Researcher: The target is a tryptophan repeat gene family protein, possibly just one domain of it: MNKNEIIINELINSKLNNWNEISSQDLSEEFMDKYQDILDWKYISVYQNLSESFSEKYQDKLNWKIICKFQELPESFVNKYKNELNLFTK

The starting binder is an antibody Fv: VH: EVQLLESGGGLVQPGGSLRLSCAASGFTIGNDLMMWVRQAPGKGLEWVSGIDDDIDFIVYADSVKGRFTISRDNSKNTLYLQMNSLRAEDTAVYYCAYYRIGSRGRIDKNIWGQGTMVTVSS VL: DIQMTQSPSTLSASVGDRVTITCRASQSRNNLLAWYQQKPGKAPKLLIYKASNLQSGVPSRFSGSGSGTEFTLTISSLQPDDFATYYCQQYTMTATFGQGTKVEIK

Predicted structure:
């Protein structure tokens, strides 16, 4: 867990939270797994580096229009998710 | 030829309300990203609000959250800013800006209006 | 909200000088950072997007670099038309501007 995540954990425990700001920071996949039900998945889709395994696990939470619009995507990732990307690339 | 034209500025007392309009001509604003950006006399640019209907997103600066509402009417090709509970600190030229965002965050087009002056004073 | 801090606030320079303006983000997000030029009484003009991509029609003496929390705008050889105020901005979601850098005639 990085230094940002330790500080964020303490804020969450105190109920002092801005979930869209938290979702925009440098987060590990472990942290995103732990807080998946309260993180803002639009902000995750804009800002977080997305591995193929993480993207597969959370494909129903990810915003594929946002990913297509803002992410640098490797060709293998594009080929794997082309149906989702085509539905939202307009 | 392509143009954004802001209107609706003026003098208003603290606590009052104004509605700004930004009419586009020569192009269609569609669902694309648009912003309101203000500039107090002699000061820097301050982002106020943004709307992007392609990704269903509306966002406000903390300084205006709860008082200002951004909206868009595509049948009139116009962006709006409803400003309530106005304060002296809201005094500024208000610019409207349009962005066509391509893939991977490329800006394909960026258009600004000339601004409309809002003065909040007793 | 992310904060964008520019330095210097004001810069005096002569035609032909190399000018460098720095923009620092309070936290690392993505590299969707833009640079704008503004002249008195005019709306801002986009120069650079995605930290380093030159907008169509902008002279090649303008360049941008950086990633993470630190970004720079460089004017390789200052021209008379370049005396203006420059702003950085992150342009996704919350679209915060820097405070601006005024470039003046020395």
């Amino acid at each position: 867990m990085n230094k940002n995540e330790i500080i964020i954990n303490e804020l969450i425990n105190s109920k002092l939270n801005n979930w869209n700001e938290i979702s925009s920071q440098d987060l590990s996949e472990e942290f995103m797994d732990k807080y998946q039900d309260i993180l803002d998945w639009k902000y995750i889709s804009v800002y977080q580096n997305l591995s193929e395994s993480f993207s597969e696990k959370y494909q129903d939470k990810l915003n594929w229009k946002i990913i297509c619009k803002f992410q640098e995507l490797p060709e293998s990732f594009v080929n794997k998710y082309k149906n989702e990307l085509n539905l939202f690339t307009k | 030829e392509v143009q954004l034209l802001e209107s609706g500025g003026g003098l208003v007392q603290p606590g009052g309300s104004l509605r700004l309009s930004c009419a586009a001509s020569g192009f269609t604003i569609g669902n694309d990203l648009m912003m309101w950006v203000r500039q107090a006399p002699g000061k820097g640019l301050e982002w106020v609000s943004g709307i992007d209907d392609d990704i269903d997103f509306i966002v406000y600066a903390d300084s205006v959250k709860g008082r200002f509402t951004i909206s868009r009417d595509n049948s009139k090709n116009t962006l709006y800013l409803q400003m309530n509970s106005l304060r002296a600190e809201d005094t500024a030229v208000y610019y409207c800006a349009y962005y066509r965002i391509g893939s991977r965050g490329r800006i394909d087009k960026n258009i600004w209006g000339q601004g409309t002056m809002v003065t909040v004073s007793s | 909200d992310i904060q964008m801090t520019q330095s210097p606030s004001t810069l005096s320079a002569s035609v032909g000088d190399r000018v460098t303006i720095t923009c620092r983000a309070s936290q690392s997000r993505n590299n969707l950072l833009a640079w704008y030029q503004q002249k008195p009484g005019k709306a801002p003009k986009l120069l650079i997007y995605k930290a380093s991509n030159l907008q169509s029609g902008v002279p090649s003496r303008f360049s941008g670099s950086g990633s993470g929390t630190e970004f720079t705008l460089t004017i390789s050889s200052l021209q008379p038309d370049d005396f203006a105020t420059y702003y950085c901005q992150q342009y996704t979601m919350t679209a915060t501007f820097g405070q601006g850098t005024k470039v003046e005639i020395k």

What is the site like?

Modeller: It spans helices and loops, mixing aromatic side chains with lysines and glutamates. All structures and binding effects here come from computation, not laboratory measurement. Numbering is sequential along each chain. HC and LC mark the binder's heavy and light chains, and unmarked residues are the target's.

Researcher: HC Asp52, in CDR-H2, forms a salt bridge with Lys69. Gain, loss or no change from HC Asp52Glu?

Modeller: A predicted loss. The glutamate keeps that bridge, but HC Asp54 loses its own to Lys69, despite new hydrogen bonds elsewhere. The longer side chain may prevent the two acids from sharing the lysine.

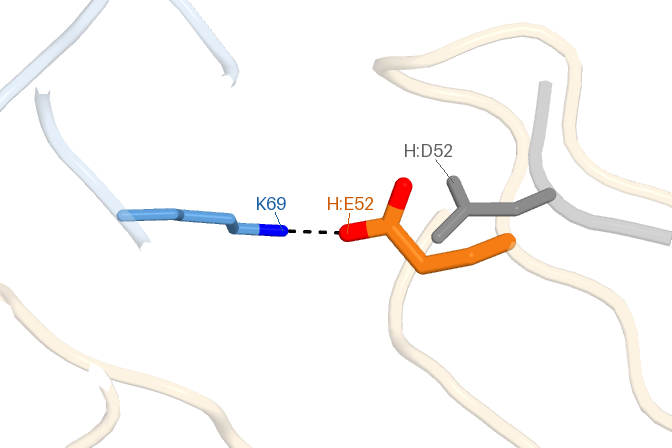
HC Asp52Glu beside Lys69, with the old side chain gray, the new one orange and the target blue. Each close-up shows one of several predicted models, with close polar atoms joined by dashes; some don't hold up in repeat predictions, and the text doesn't count them.

Researcher: HC Asp108, in CDR-H3, has no stable target contact. Does HC Asp108Glu hurt binding?

Modeller: No, predicted binding is essentially unchanged. Glutamate makes no lasting contact either, so the extra length probably matters little.

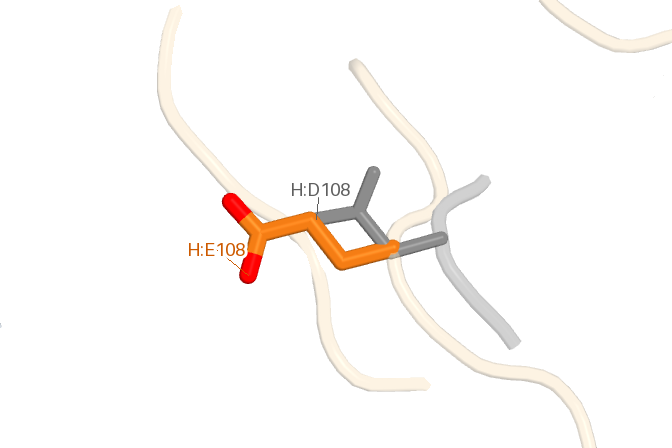
HC Asp108Glu, with no target residue near enough to draw.

Researcher: In CDR-H3, HC Ser103 grazes Cys68 and Lys69. HC Arg104 makes a backbone hydrogen bond with Lys69, and packs and forms a salt bridge with Glu72. Where does HC Ser103Thr with HC Arg104Lys land relative to the incumbent, our best design so far?

Modeller: On par, by prediction. Threonine stays peripheral, while lysine keeps arginine's contacts and adds a backbone bond with Cys68. Both substitutions preserve the chemistry, which probably explains the tie.

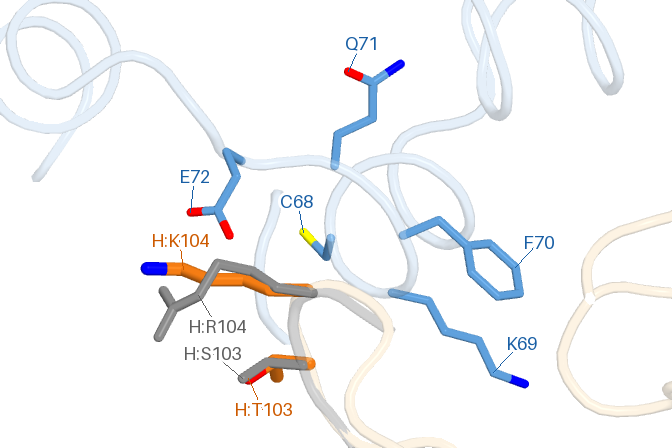
HC Ser103Thr and HC Arg104Lys beside the stretch from Cys68 to Glu72.

Researcher: HC Val59, in CDR-H2, just brushes Tyr43. What consequence does HC Val59Ile have for binding?

Modeller: Essentially none is predicted. Isoleucine's extra carbon leaves the contact just as marginal.

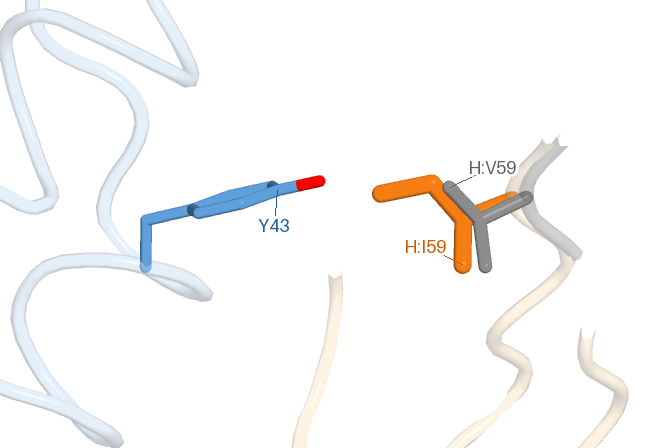
HC Val59Ile beside Tyr43.

Researcher: HC Ile101, in CDR-H3, rests against Lys69. Does a candidate pairing HC Ile101Leu with HC Arg104Lys hold on more tightly?

Modeller: Seemingly not; its modelled grip stays similar. Leucine also reaches Phe70, while lysine bonds to the Cys68 and Lys69 backbone but loses Glu72. These changes may offset each other.

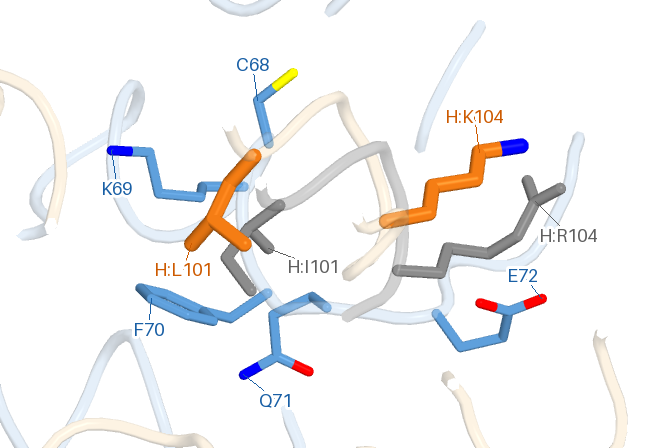
HC Ile101Leu and HC Arg104Lys beside the stretch from Cys68 to Glu72.

Researcher: LC Arg29, in CDR-L1, forms a salt bridge with Glu21, hydrogen-bonds to Ser24, and lies against Ser24 and Tyr47. True or false: LC Arg29Asp with HC Arg104Lys would cost some binding.

Modeller: True, binding is predicted to drop. Aspartate loses all those contacts, and lysine retains only a backbone bond with Cys68. New polar contacts elsewhere don't compensate. A short acid near Glu21 is the likelier cause, since earlier candidates tolerated the lysine, but neither substitution is isolated.

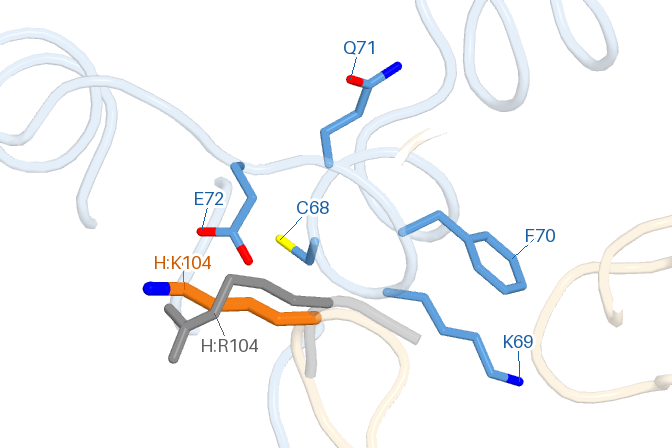
HC Arg104Lys beside the stretch from Cys68 to Glu72.

Researcher: HC Phe57, in CDR-H2, sits against Tyr43, while LC Thr94, in CDR-L3, has no lasting contact. Gain, loss or no change from HC Phe57Met with LC Thr94Ser?

Modeller: A predicted gain, making this the incumbent. Methionine nestles against Lys42, Tyr43 and Val46, and serine packs and hydrogen-bonds with Tyr47. LC Asp1 loses its contact with the like-charged Glu21, and LC Arg29 loses a bond to Ser24. A flexible chain and a smaller hydroxyl residue may fit better, though the credit can't be divided.

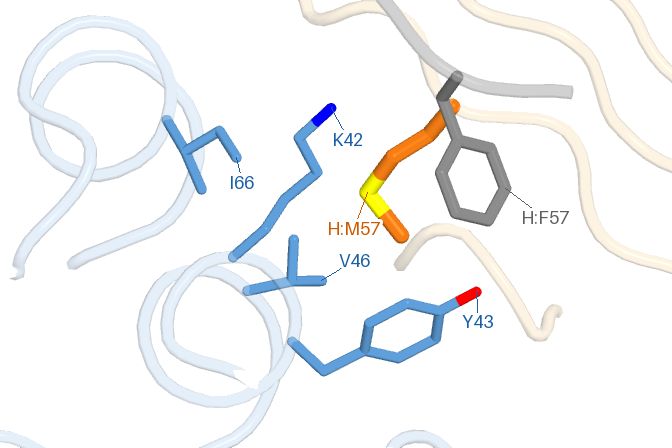
HC Phe57Met beside Lys42, Tyr43, Val46 and Ile66.

Researcher: In this incumbent, LC Met93 of CDR-L3 only skims Val46 and Tyr47. Does LC Met93Ile hurt binding?

Modeller: No, it is predicted to help, and it is carried forward. Isoleucine lightly touches those residues and Phe70, while LC Ser94 loses its backbone bond to Tyr47. The contacts don't explain the gain.

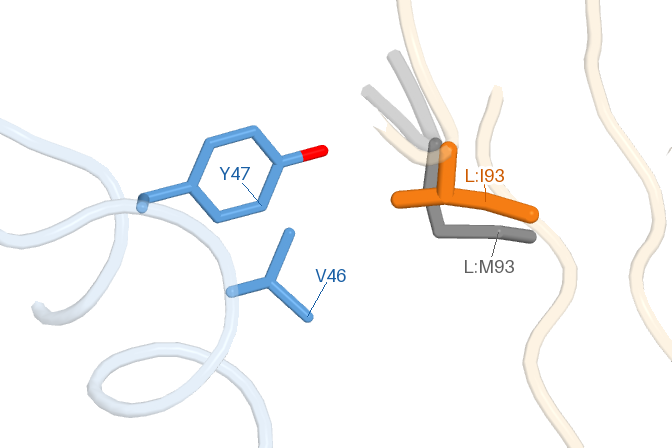
LC Met93Ile beside Val46 and Tyr47.

Researcher: HC Gly102, in CDR-H3, has only glancing contact with Lys69. Where does HC Gly102Leu land relative to the incumbent?

Modeller: Level with it, in the predictions. Leucine adds no real packing. HC Arg104 gains a backbone bond with Lys69, perhaps balancing the lost contacts of HC Asp54 with Lys65 and LC Leu32 with Glu72.

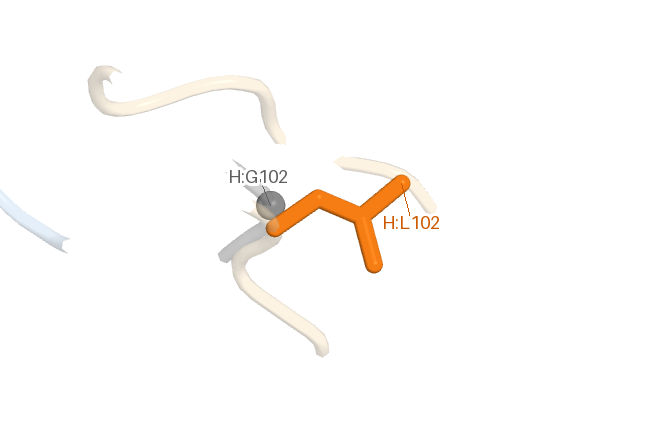
HC Gly102Leu, with no target residue near enough to draw.

Researcher: LC Gln55, in CDR-L2, has no persistent target contact. What consequence does LC Gln55His with HC Gly102Leu have?

Modeller: Computed binding stays about the same. Histidine finds no partner and leucine remains marginal, so both probably lie outside the interface core.

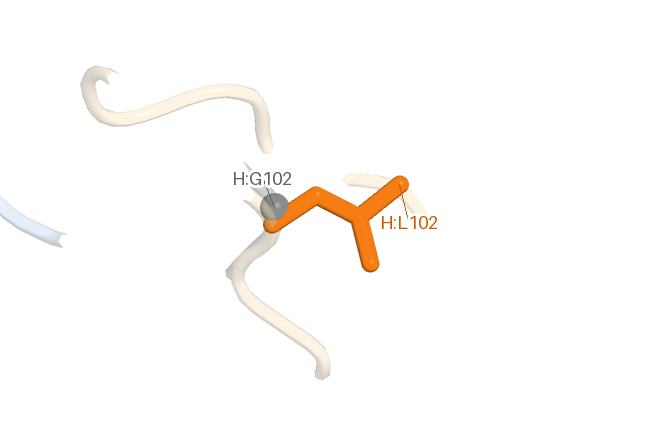
HC Gly102Leu, shown without target residues because none is close enough.

Researcher: LC Thr92, in CDR-L3, packs against Val46 and Phe70. Does LC Thr92Leu with HC Gly102Leu hold on more tightly?

Modeller: Seemingly not; its predicted grip loosens. LC Leu92 adds Tyr47 to those contacts, but LC Asn31 loses its backbone bond to Glu72. HC Leu102 stays marginal and was neutral alone, which points to the LC substitution.

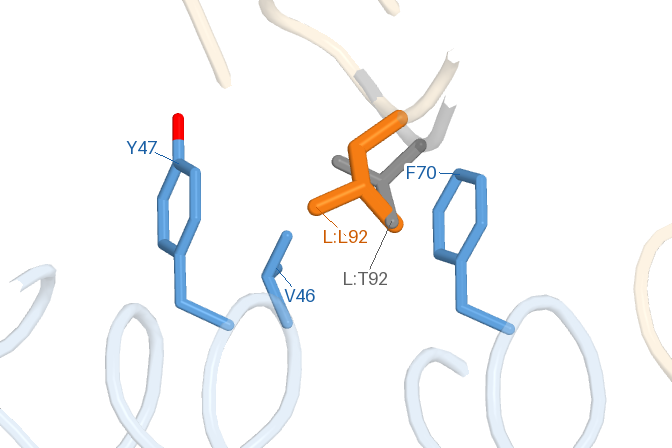
LC Thr92Leu beside Val46, Tyr47 and Phe70.

Researcher: LC Ser94 hydrogen-bonds to Tyr47. True or false: LC Ser94Leu would cost some binding.

Modeller: True, according to the prediction. Leucine packs against Tyr47 without the hydrogen bond, and HC Ile101 loses contact with Phe70. A small, well-placed hydroxyl apparently suits this spot better than hydrophobic bulk.

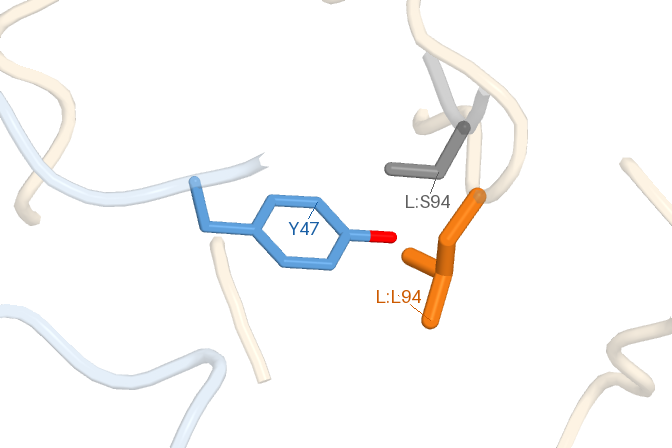
LC Ser94Leu beside Tyr47.

Researcher: Back to LC Thr92, against Val46 and Phe70. Gain, loss or no change from LC Thr92Leu alone?

Modeller: A predicted loss. Leucine again reaches Tyr47, and LC Ile93 gains Phe70, but HC Ile101 loses Phe70 while LC Asn31 and LC Leu32 lose Glu72. The larger side chain probably displaces neighbouring contacts.

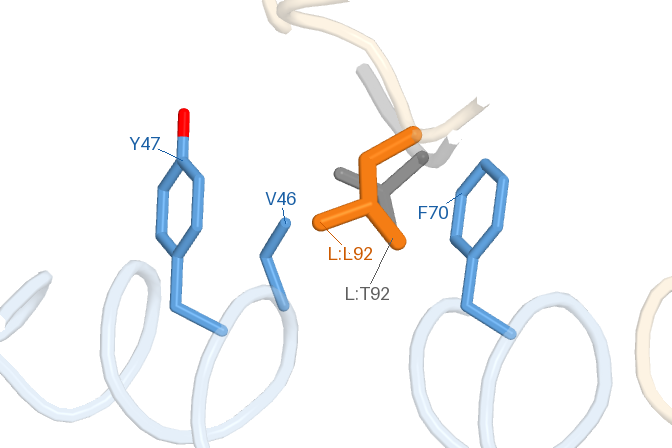
LC Thr92Leu on its own, beside Val46, Tyr47 and Phe70.

Researcher: LC Asn31, in CDR-L1, lies against Glu72 and hydrogen-bonds to it through its own backbone. Does LC Asn31Ile hurt binding?

Modeller: No, predicted binding improves, giving a new incumbent. Isoleucine has no stable target contact, but LC Gln27 gains hydrogen bonds to Gln25 and the Asp26 backbone, and LC Asn30 gains one to the Val46 backbone. The benefit may be indirect, through a repositioned loop.

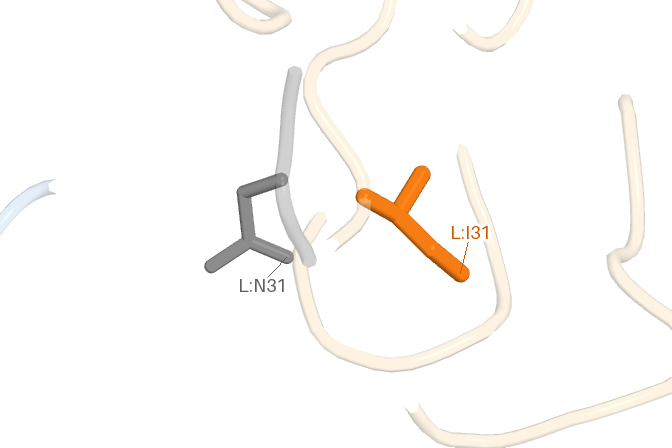
LC Asn31Ile, with the old binder overlaid on the new pose and no target residue near enough to draw.

Researcher: LC Leu32, in CDR-L1, rests on Phe70 and Glu72, and LC Thr92 on Val46 and Phe70. Where does LC Leu32Glu with LC Thr92Ala land relative to the incumbent?

Modeller: Below it, by prediction. Glutamate loses the packing and puts negative charge near Glu72, while alanine keeps only Phe70. HC Ile101 loses Phe70, and HC Arg104 trades contacts with Glu72 for a backbone bond with Lys69. Repulsion and lost packing could both contribute.

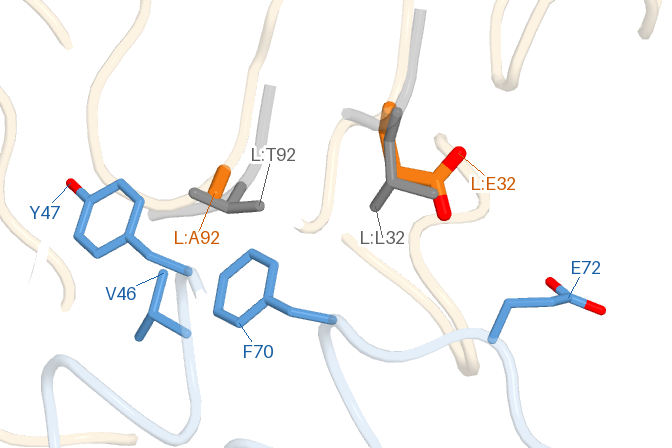
LC Leu32Glu and LC Thr92Ala beside Val46, Tyr47, Phe70 and Glu72.

Researcher: Which design is best overall?

Modeller: The one carrying HC Phe57Met, LC Asn31Ile, LC Met93Ile and LC Thr94Ser. It is predicted to bind far better than the start, with moderate confidence in the modelled interface. Its sequence is: VH: EVQLLESGGGLVQPGGSLRLSCAASGFTIGNDLMMWVRQAPGKGLEWVSGIDDDIDMIVYADSVKGRFTISRDNSKNTLYLQMNSLRAEDTAVYYCAYYRIGSRGRIDKNIWGQGTMVTVSS VL: DIQMTQSPSTLSASVGDRVTITCRASQSRNILLAWYQQKPGKAPKLLIYKASNLQSGVPSRFSGSGSGTEFTLTISSLQPDDFATYYCQQYTISATFGQGTKVEIK

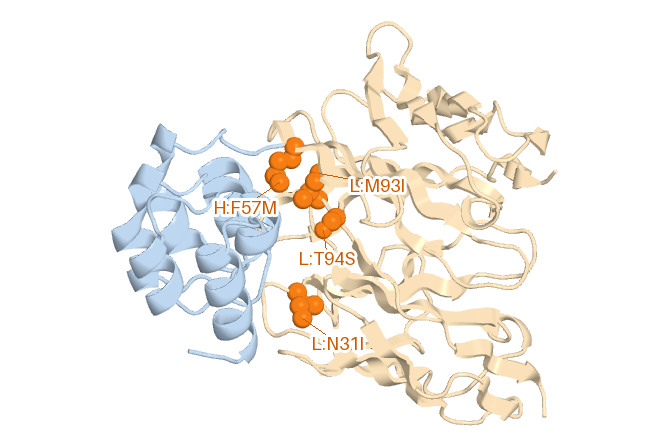
The final complex, with the target pale blue, the binder pale orange and side chains that differ from the start as orange spheres.

Researcher: What does this target want from a binder?

Modeller: The predictions favor aspartates at HC 52 and 54 facing Lys69 and Lys65, and basic HC Arg104 and LC Lys50 by Glu72, with CDR-H3 bonding to the target's backbone. The surface around Tyr43, Val46 and Phe70 suits hydrophobic packing from HC Met57, HC Ile101, LC Leu32 and LC Ile93, alongside compact LC Thr92. Tyr47 suits a small hydroxyl at LC 94 and packing from LC Arg29. Isoleucine is favored at LC 31, apparently letting LC Gln27 and LC Asn30 form hydrogen bonds.

The predictions disfavor a longer acid at HC 52 and leucine at LC 92 or 94. Acids at LC 29 and 32 also look risky, though each appears only alongside another substitution.